# An antibody Fv against coiled-coil domain-containing protein 94

## The starting design and its footprint

The starting design was an antibody Fv whose heavy chain (HC) and light chain (LC) lay across strands, loops and a helical stretch of coiled-coil domain-containing protein 94. Every structure and outcome described here was computed, and none was measured.

Starting design: VH: EVKLHQSGAELVNPGASVKISCKAPGYSLTRSFFEWVKQRPGHGLEWIGEILTRYGQANYNEKFKDKATFTADTSSNTAYMQLSSLTSDDSAVYYCAKPPFDYWGQGTTVTVSS VL: DIELTQSPSSMYASLGERVTITCKASQDIYGNVNWFQQKPGKSPKTLIYHAEELQDGVPSRFSGSGSGQDYSLIISSLEFEDMGIYYCLQNGELSVTFGGGTKLELK

Target: MQSKGRKKSSYAPHSVRFATPFTIKCTKCGEYIVKNKRHNALKEVAVGEAFHDVQSFRFYIKCVNCKITMSIKTKPEWGEYVTEIGCVRVDKAQSEILESKESARDSLIEYEKELEALKKDVYSIMDSENYL

In silico complex, binder last:
């Protein structure tokens, strides 16, 4: 049977898309990474940190601004995540403020996309008339 | 290269306030933050806190939350720390630093007169 | 807050000697340790960040090691210019703390 080989290969480090479980702050540049933003991450088993038969996993992400490596690890004994190197968890009150500001920025980006799409429609109409 | 330049020495009366500046012309305030540190003779280094200027966020050491207030002016690339209700225990050298404490200002000596 | 216990508080060492300064944290800090040198009348200067990463412009005789709660700064061969006070710092949580310092003097 081939199942044992697949189990061993599934423990190897590999790339995943990782949604941050809480807001973190980069300890080098201070950039915030807001809760639930998805990032490319390297996932690995945190060897020697299992709780009973439940594995602990470590996720490495890069700071979006200064590119240092940050790590976040699962704590199976408590069913939660903890920060390791390069980042710290922001408290809930600060996280809510930052999430609100990020939402406002996203709305502005969406408005700018709509405006650009409208400009393209106008140019398409003008080009059509000029070809006549 | 980042160079941090702090305002000059201050001699102040008890109960007054003082505002220390830290200029960082080669360091963008919109992408990072400043650390503030206190050093008294015989007491080593104490972290006062930090200000993250992009979001207007400050994180204070609990010991200093009623003593220090951080502000910043991104147009002049300057961070500020105000110390209030000064006592003799506030006489110290105060440093600003660029995270992760890889560059330090020259220090500002505050002396609270008796 | 995470407490950092630095050892020794002071020491004498000879030129060319290997010097080790230790920093013990009250809890796991996952390598979130910086080391600084401060000479009399001067600002602190960063030597090591993230426990083992040498800061640009710092001589290679300086190195850092450790994991968990236990970290060390190592000077492989002491030079005259290495006299001063050495501090560790942790930033493994939002509240930053410093060690008490180690005064390094030549014999």
């Amino acid at each position: 049977m081939q199942s044992k080989g697949r189990k061993k290969s599934s423990y190897a480090p590999h790339s995943v898309r990782f949604a941050t479980p809480f807001t973190i702050k980069c300890t080098k540049c201070g950039e915030y990474i807001v809760k639930n933003k998805r990032h490319n991450a390297l996932k690995e088993v945190a060897v020697g940190e299992a709780f009973h038969d439940v594995q602990s996993f470590r996720f490495y992400i890069k700071c979006v601004n200064c590119k240092i490596t940050m790590s976040i690890k699962t704590k199976p004994e408590w069913g939660e995540y903890v920060t390791e190197i390069g980042c710290v968890r922001v408290d809930k009150a600060q996280s809510e403020i930052l999430e609100s500001k990020e939402s406002a920025r996203d709305s502005l980006i969406e408005y700018e996309k709509e405006l650009e799409a409208l400009k393209k429609d106008v140019y398409s109409i003008m080009d059509s008339e000029n070809y006549l | 290269e980042v160079k941090l330049h702090q305002s000059g020495a201050e001699l102040v009366n008890p109960g007054a306030s003082v505002k220390i500046s830290c200029k960082a012309p080669g360091y963008s305030l919109t992408r990072s933050f400043f650390e503030w540190v206190k050093q008294r003779p015989g007491h080593g280094l104490e972290w006062i806190g930090e200000i993250l200027t992009r979001y207007g966020q400050a994180n204070y050491n609990e010991k200093f939350k009623d003593k220090a207030t951080f502000t910043a002016d991104t147009s002049s690339n300057t961070a500020y720390m105000q110390l209030s209700s000064l006592t003799s225990d506030d006489s110290a050298v105060y440093y600003c630093a660029k995270p992760p404490f890889d560059y330090w200002g020259q220090g500002t000596t505050v002396t609270v007169s008796s | 807050d995470i407490e950092l216990t630095q050892s020794p508080s002071s020491m004498y060492a000879s030129l060319g000697e290997r010097v080790t300064i230790t920093c013990k944290a009250s809890q796991d800090i996952y390598g979130n340790v910086n080391w600084f040198q401060q000479k009399p009348g001067k600002s602190p200067k960063t030597l090591i960040y993230h426990a083992e990463e040498l800061q640009d412009g710092v001589p290679s005789r300086f190195s850092g090691s450790g994991s968990g709660q236990d970290y060390s700064l190592i000077i492989s061969s002491l030079e005259f210019e290495d006299m001063g006070i050495y501090y560790c710092l942790q930033n493994g949580e939002l509240s930053v703390t410093f060690g008490g310092g180690t005064k390094l003097e030549l014999k």

Numbering is sequential along each chain, and residues without an HC or LC label belong to the target.

Both chains met the target between Lys25 and Tyr32. HC Glu50 formed a salt bridge with Lys25, and HC Phe33 rested against Lys25 and Gly30. LC Asn91 and HC Pro100 touched the loop residues Thr27 and Lys28, respectively. HC Leu52 lay on Tyr32, while HC Arg54 paired with Glu31 but sat close to the like-charged Arg105.

On the helix, HC Tyr55 leaned on Leu98 and Lys101, making a backbone hydrogen bond with the latter, and HC Asn59 hydrogen-bonded to Gln94. Elsewhere, LC Asn32 bonded to the backbone of Glu84 and Gly86 and joined LC His50 against Ile85, while LC Tyr30 lay against Glu84.

## The helix and the light-chain loops

With HC alanine 58 to serine and LC leucine 94 to aspartate, the complex was predicted to be less stable. HC position 58 only grazed Gln94 in either form. LC Asp94 replaced the leucine's marginal contacts with a salt bridge to Lys25, and LC Asn32 gained a hydrogen bond to Thr27, but HC Asn59 lost its bond to Gln94. The new ion pair may not have repaid the cost of stripping water from a carboxylate. The starting design remained the parent sequence, the best so far and the basis of the next mutant.

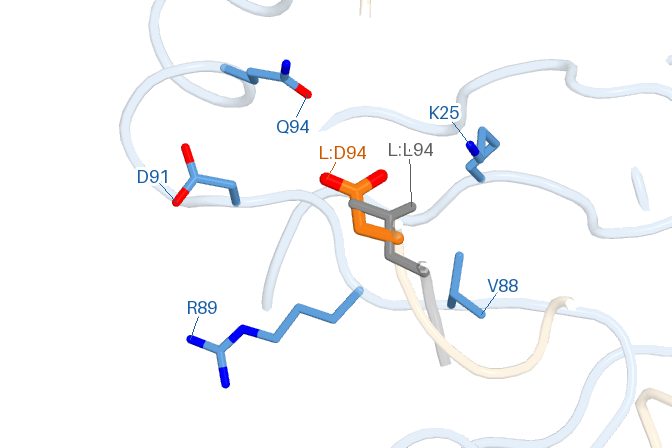
LC leucine 94 to aspartate is shown with the old side chain in gray, the new in orange, and target residues including Lys25, Val88 and Arg89 in blue. Only one of the repeated predictions is pictured each time, with dashes for its possible hydrogen bonds; the text counts only contacts that most of the models share.

The computed affinity conferred by HC tyrosine 55 to valine and LC leucine 94 to phenylalanine trailed that of the parent sequence. The mutant could not be placed reliably. Valine was probably too short to cover Leu98 and Lys101 as the ring had, although the bulkier LC Phe94 may have contributed.

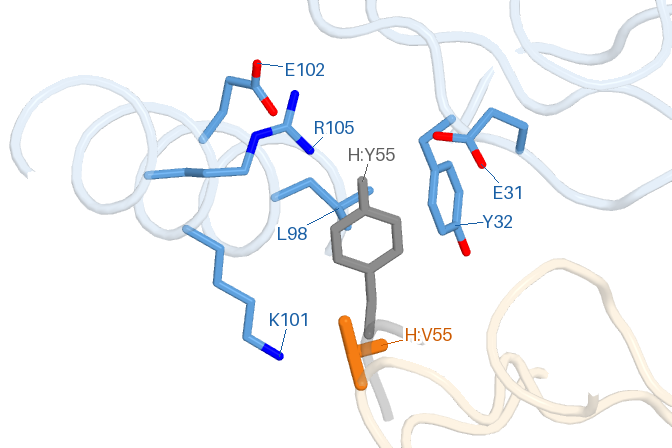
HC tyrosine 55 to valine is overlaid on the parent's pose near target Leu98 and Lys101.

HC arginine 31 to lysine and LC asparagine 32 to tyrosine, compared with the parent sequence, produced far looser predicted binding. No dependable model emerged. The arginine had only brushed the target, whereas the asparagine had bonded to the backbone of Glu84 and Gly86. Such bonds require close geometry, so replacing the compact amide with a large ring was the likelier cause.

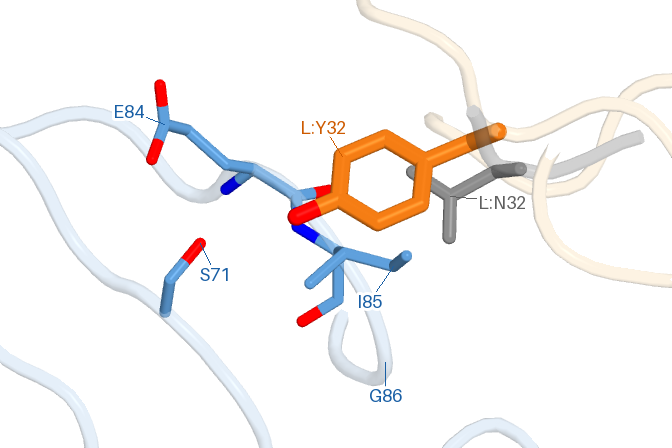
LC asparagine 32 to tyrosine is overlaid on the parent's pose beside target Glu84, Ile85 and Gly86.

In predicted binding, the mutant with HC serine 32 to tryptophan and HC tyrosine 55 to tryptophan was essentially unchanged. HC Trp32 reached Cys29, where serine had made no lasting contact. HC Trp55 kept the Leu98 contact and the backbone bond with Lys101 and spread onto Glu31 and Tyr32, but LC His50 left Ile85. The added aromatic surface brought no clear advantage, and neither swap was kept.

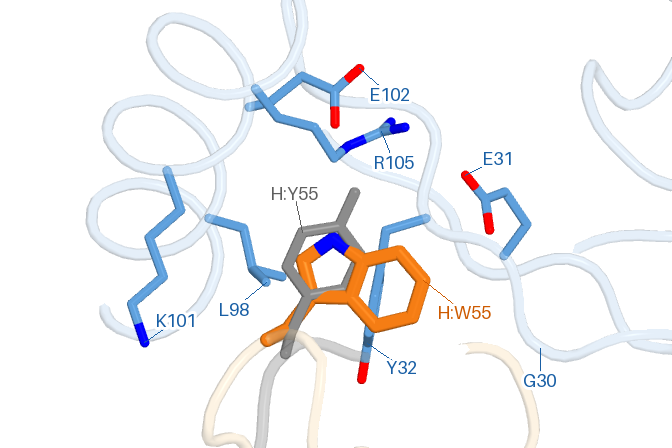
HC tyrosine 55 to tryptophan is shown among target Glu31, Tyr32, Leu98 and Lys101.

Once the binder acquired HC tyrosine 55 to asparagine and HC proline 99 to aspartate, the modelled complex was far less stable. Its arrangement was uncertain. Asparagine presumably surrendered the ring's packing on the helix, and removing the proline, which had only skimmed Lys28, may have loosened CDR-H3.

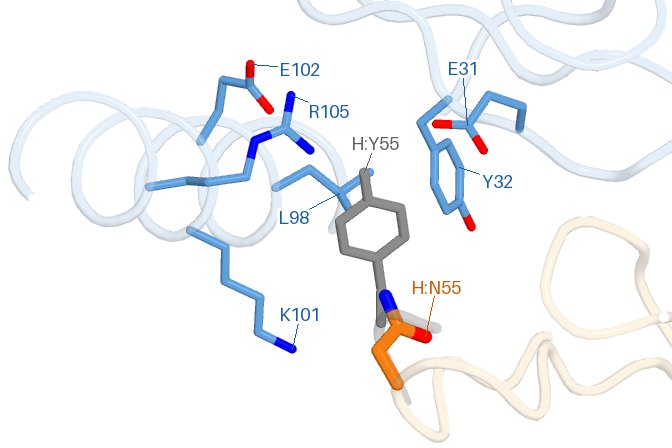
HC tyrosine 55 to asparagine is superimposed on the parent's pose near target Leu98 and Lys101.

## Around Lys25 and its neighbouring loop

The predicted affinity conferred by HC phenylalanine 33 to aspartate and HC asparagine 59 to lysine fell far below that of the parent sequence. The swaps removed the ring lying on Lys25 and Gly30 and the amide bonded to Gln94. Aspartate might in principle have paired with Lys25, but without a trustworthy structure the new contacts were unknown, and neither swap could be singled out.

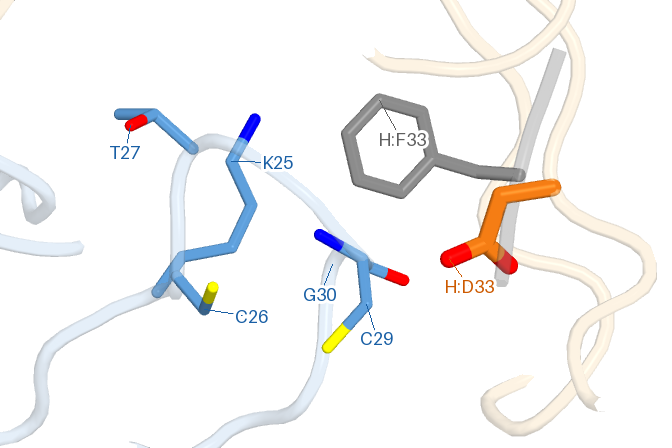
HC phenylalanine 33 to aspartate is superimposed on the parent's pose beside target Lys25 and Gly30.

LC tyrosine 30 to leucine and LC leucine 94 to isoleucine produced looser computed binding than the parent sequence, which was still the starting design. LC Leu30 maintained contact with Glu84, and LC Ile94 settled more closely against Lys25 and Val88. However, LC Asn32 lost its backbone bonds and LC His50 left Ile85, losses that plausibly outweighed the new packing.

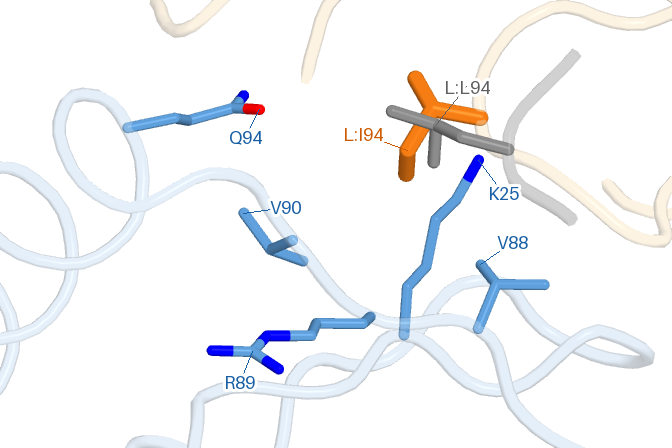
LC leucine 94 to isoleucine is shown near target Lys25, Val88 and Arg89.

In modelled binding, the mutant with HC glutamine 57 to threonine and HC proline 100 to methionine was improved. HC Thr57 sat against Gln94, where glutamine had merely grazed the helix, and the long, flexible HC Met100 reached Thr27 as well as Lys28. The hydrogen bonds from HC Tyr55 to Lys101 and HC Asn59 to Gln94 disappeared, suggesting that closer packing more than compensated. Both swaps entered the parent sequence.

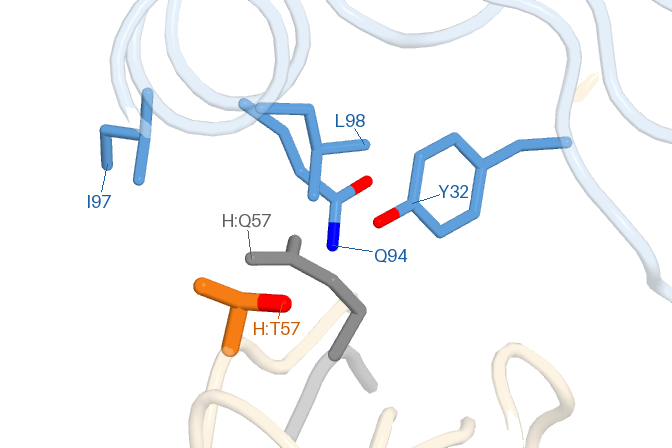
HC glutamine 57 to threonine is shown with target Tyr32, Gln94, Ile97 and Leu98.

## The strands bearing Glu84, Lys25 and Tyr32

With HC tyrosine 55 to phenylalanine and LC tyrosine 30 to tryptophan, the complex was predicted to be less stable. HC Phe55 still lay on Leu98 and Lys101, LC Trp30 still met Glu84, and HC Asn59 regained its bond to Gln94. These contacts did not explain the decline, and both tyrosines were retained.

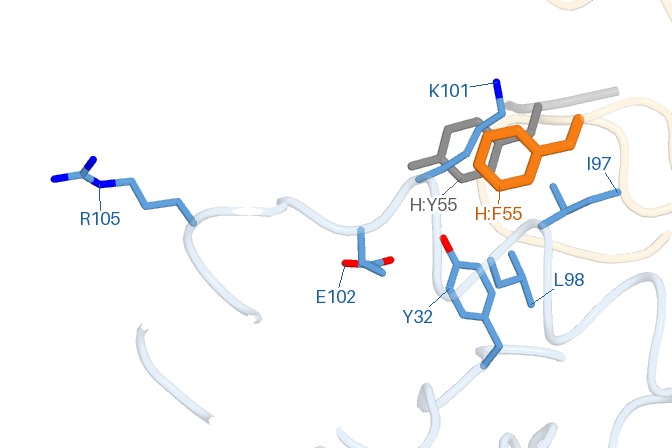
HC tyrosine 55 to phenylalanine is shown beside target Leu98 and Lys101.

The computed affinity conferred by HC phenylalanine 33 to glutamate and LC valine 96 to tyrosine exceeded that of the parent sequence. HC Glu33 traded the ring's packing for a salt bridge to Lys25 and a hydrogen bond to Tyr32. Where valine had made no consistent contact, LC Tyr96 hydrogen-bonded to Lys25 and rested on Val88. HC Met100 also extended to Cys29 and Gly30. Offering oxygen atoms to the lysine's ammonium group probably helped, though the swaps could not be credited separately. Both were carried forward.

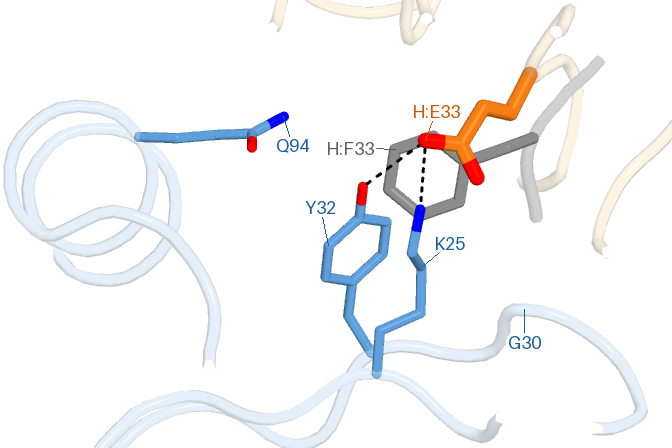
HC phenylalanine 33 to glutamate is shown with target Lys25, Gly30 and Tyr32.

LC tyrosine 30 to isoleucine and LC tyrosine 49 to leucine, set against this parent sequence, produced far looser predicted binding. The rings had lain against Glu84 and Lys28, respectively, the latter from a framework position. Shorter, branched side chains may have covered these long, charged residues poorly, but the model was too uncertain to show it.

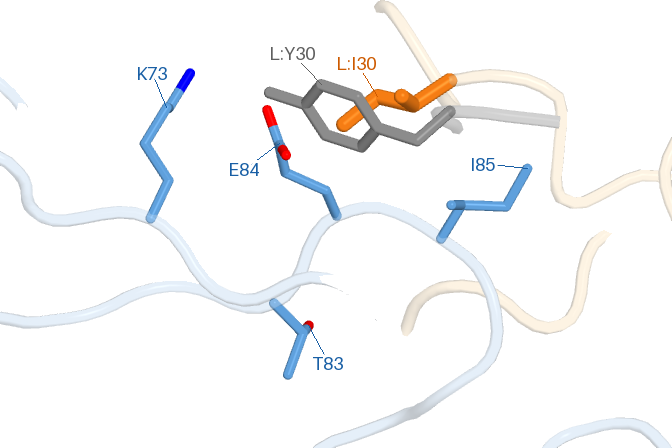
LC tyrosine 30 to isoleucine is shown near target Lys73, Thr83, Glu84 and Ile85.

In computed binding, the mutant with HC glutamate 33 to leucine and LC leucine 94 to tyrosine was about level with the parent sequence. HC Leu33 touched Lys25 but gave up the salt bridge and the bond to Tyr32. LC Tyr94 hydrogen-bonded to Lys25 and pressed on Val88 and Arg89, previously only brushed from that position, while LC Tyr96 left Val88. Gains and losses apparently cancelled, and the mutant was set aside.

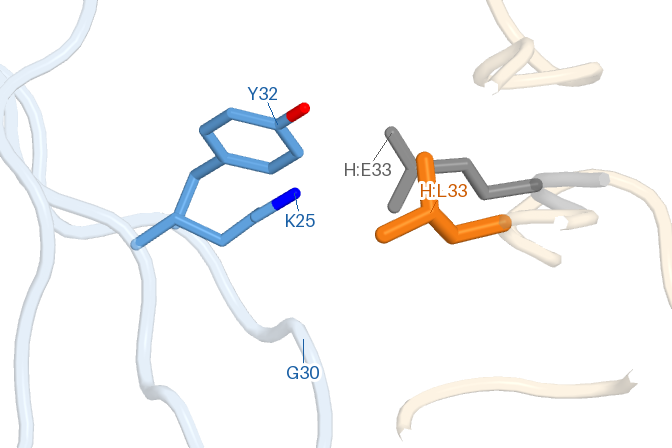
HC glutamate 33 to leucine is shown beside target Lys25, Gly30 and Tyr32.

When the binder acquired HC leucine 29 to serine and HC glutamate 33 to serine, the complex was predicted to be more stable. HC Ser33 kept the bond to Tyr32 without the salt bridge, LC Tyr49 gained a hydrogen bond to Lys28, and HC Met100 left Cys29. With other partners around Lys25, a charge here may have been dispensable. HC position 29 made no sustained contact in either form, though it could have influenced loop shape. This mutant became the parent sequence.

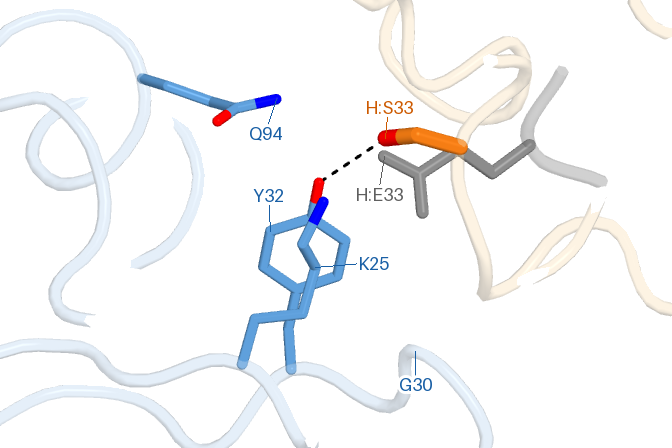
HC glutamate 33 to serine is shown among target Lys25, Gly30, Tyr32 and Gln94.

The modelled affinity conferred by HC serine 33 to asparagine and LC tyrosine 49 to threonine roughly equalled that of the parent sequence. HC Asn33 kept the bond to Tyr32, lay against that residue and added a bond to Lys25. LC Thr49 lost the tyrosine's hold on Lys28, but LC His50 came against Thr27 and Lys28, perhaps compensating. Neither swap was adopted.

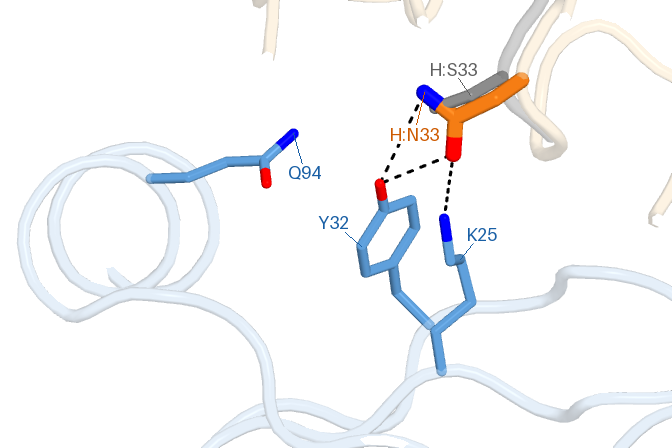
HC serine 33 to asparagine is shown with target Lys25, Tyr32 and Gln94.

## The interface as a whole

The best design carried HC Ser29, HC Ser33, HC Thr57, HC Met100 and LC Tyr96. Its interface was modelled with confidence, and its predicted binding was far better than that of the starting design.

Final design: VH: EVKLHQSGAELVNPGASVKISCKAPGYSSTRSSFEWVKQRPGHGLEWIGEILTRYGTANYNEKFKDKATFTADTSSNTAYMQLSSLTSDDSAVYYCAKPMFDYWGQGTTVTVSS VL: DIELTQSPSSMYASLGERVTITCKASQDIYGNVNWFQQKPGKSPKTLIYHAEELQDGVPSRFSGSGSGQDYSLIISSLEFEDMGIYYCLQNGELSYTFGGGTKLELK

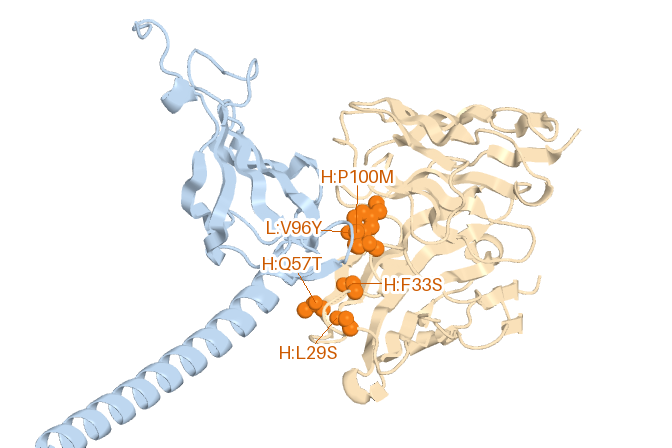
The whole final complex is shown with the target in pale blue, the binder in pale orange and the side chains that differ from the start as orange spheres.

The predictions favored surrounding Lys25 with oxygen-bearing side chains, supplied in the final model by the acidic HC Glu35 and HC Glu50 and by LC Tyr96. They also favored a long, nonpolar HC Met100 across Lys25, Thr27, Lys28 and Gly30, supported at the loop by hydrogen bonds from LC Tyr49, LC His50 and LC Asn91. At HC position 33, a small polar partner for Tyr32 sufficed. The helix suited a large ring at HC position 55, tyrosine or possibly tryptophan, beside the compact HC Thr57, which finally rested on Ile97. The stretch from Glu84 to Gly86 suited LC Tyr30 and the backbone-bonding amide of LC Asn32.

Because every swap came paired with another, these preferences remained inferences. Within that limit, the predictions argued against small residues at HC position 55, replacing LC Tyr30, enlarging LC Asn32, and adding contacts at LC position 94 at the expense of existing hydrogen bonds.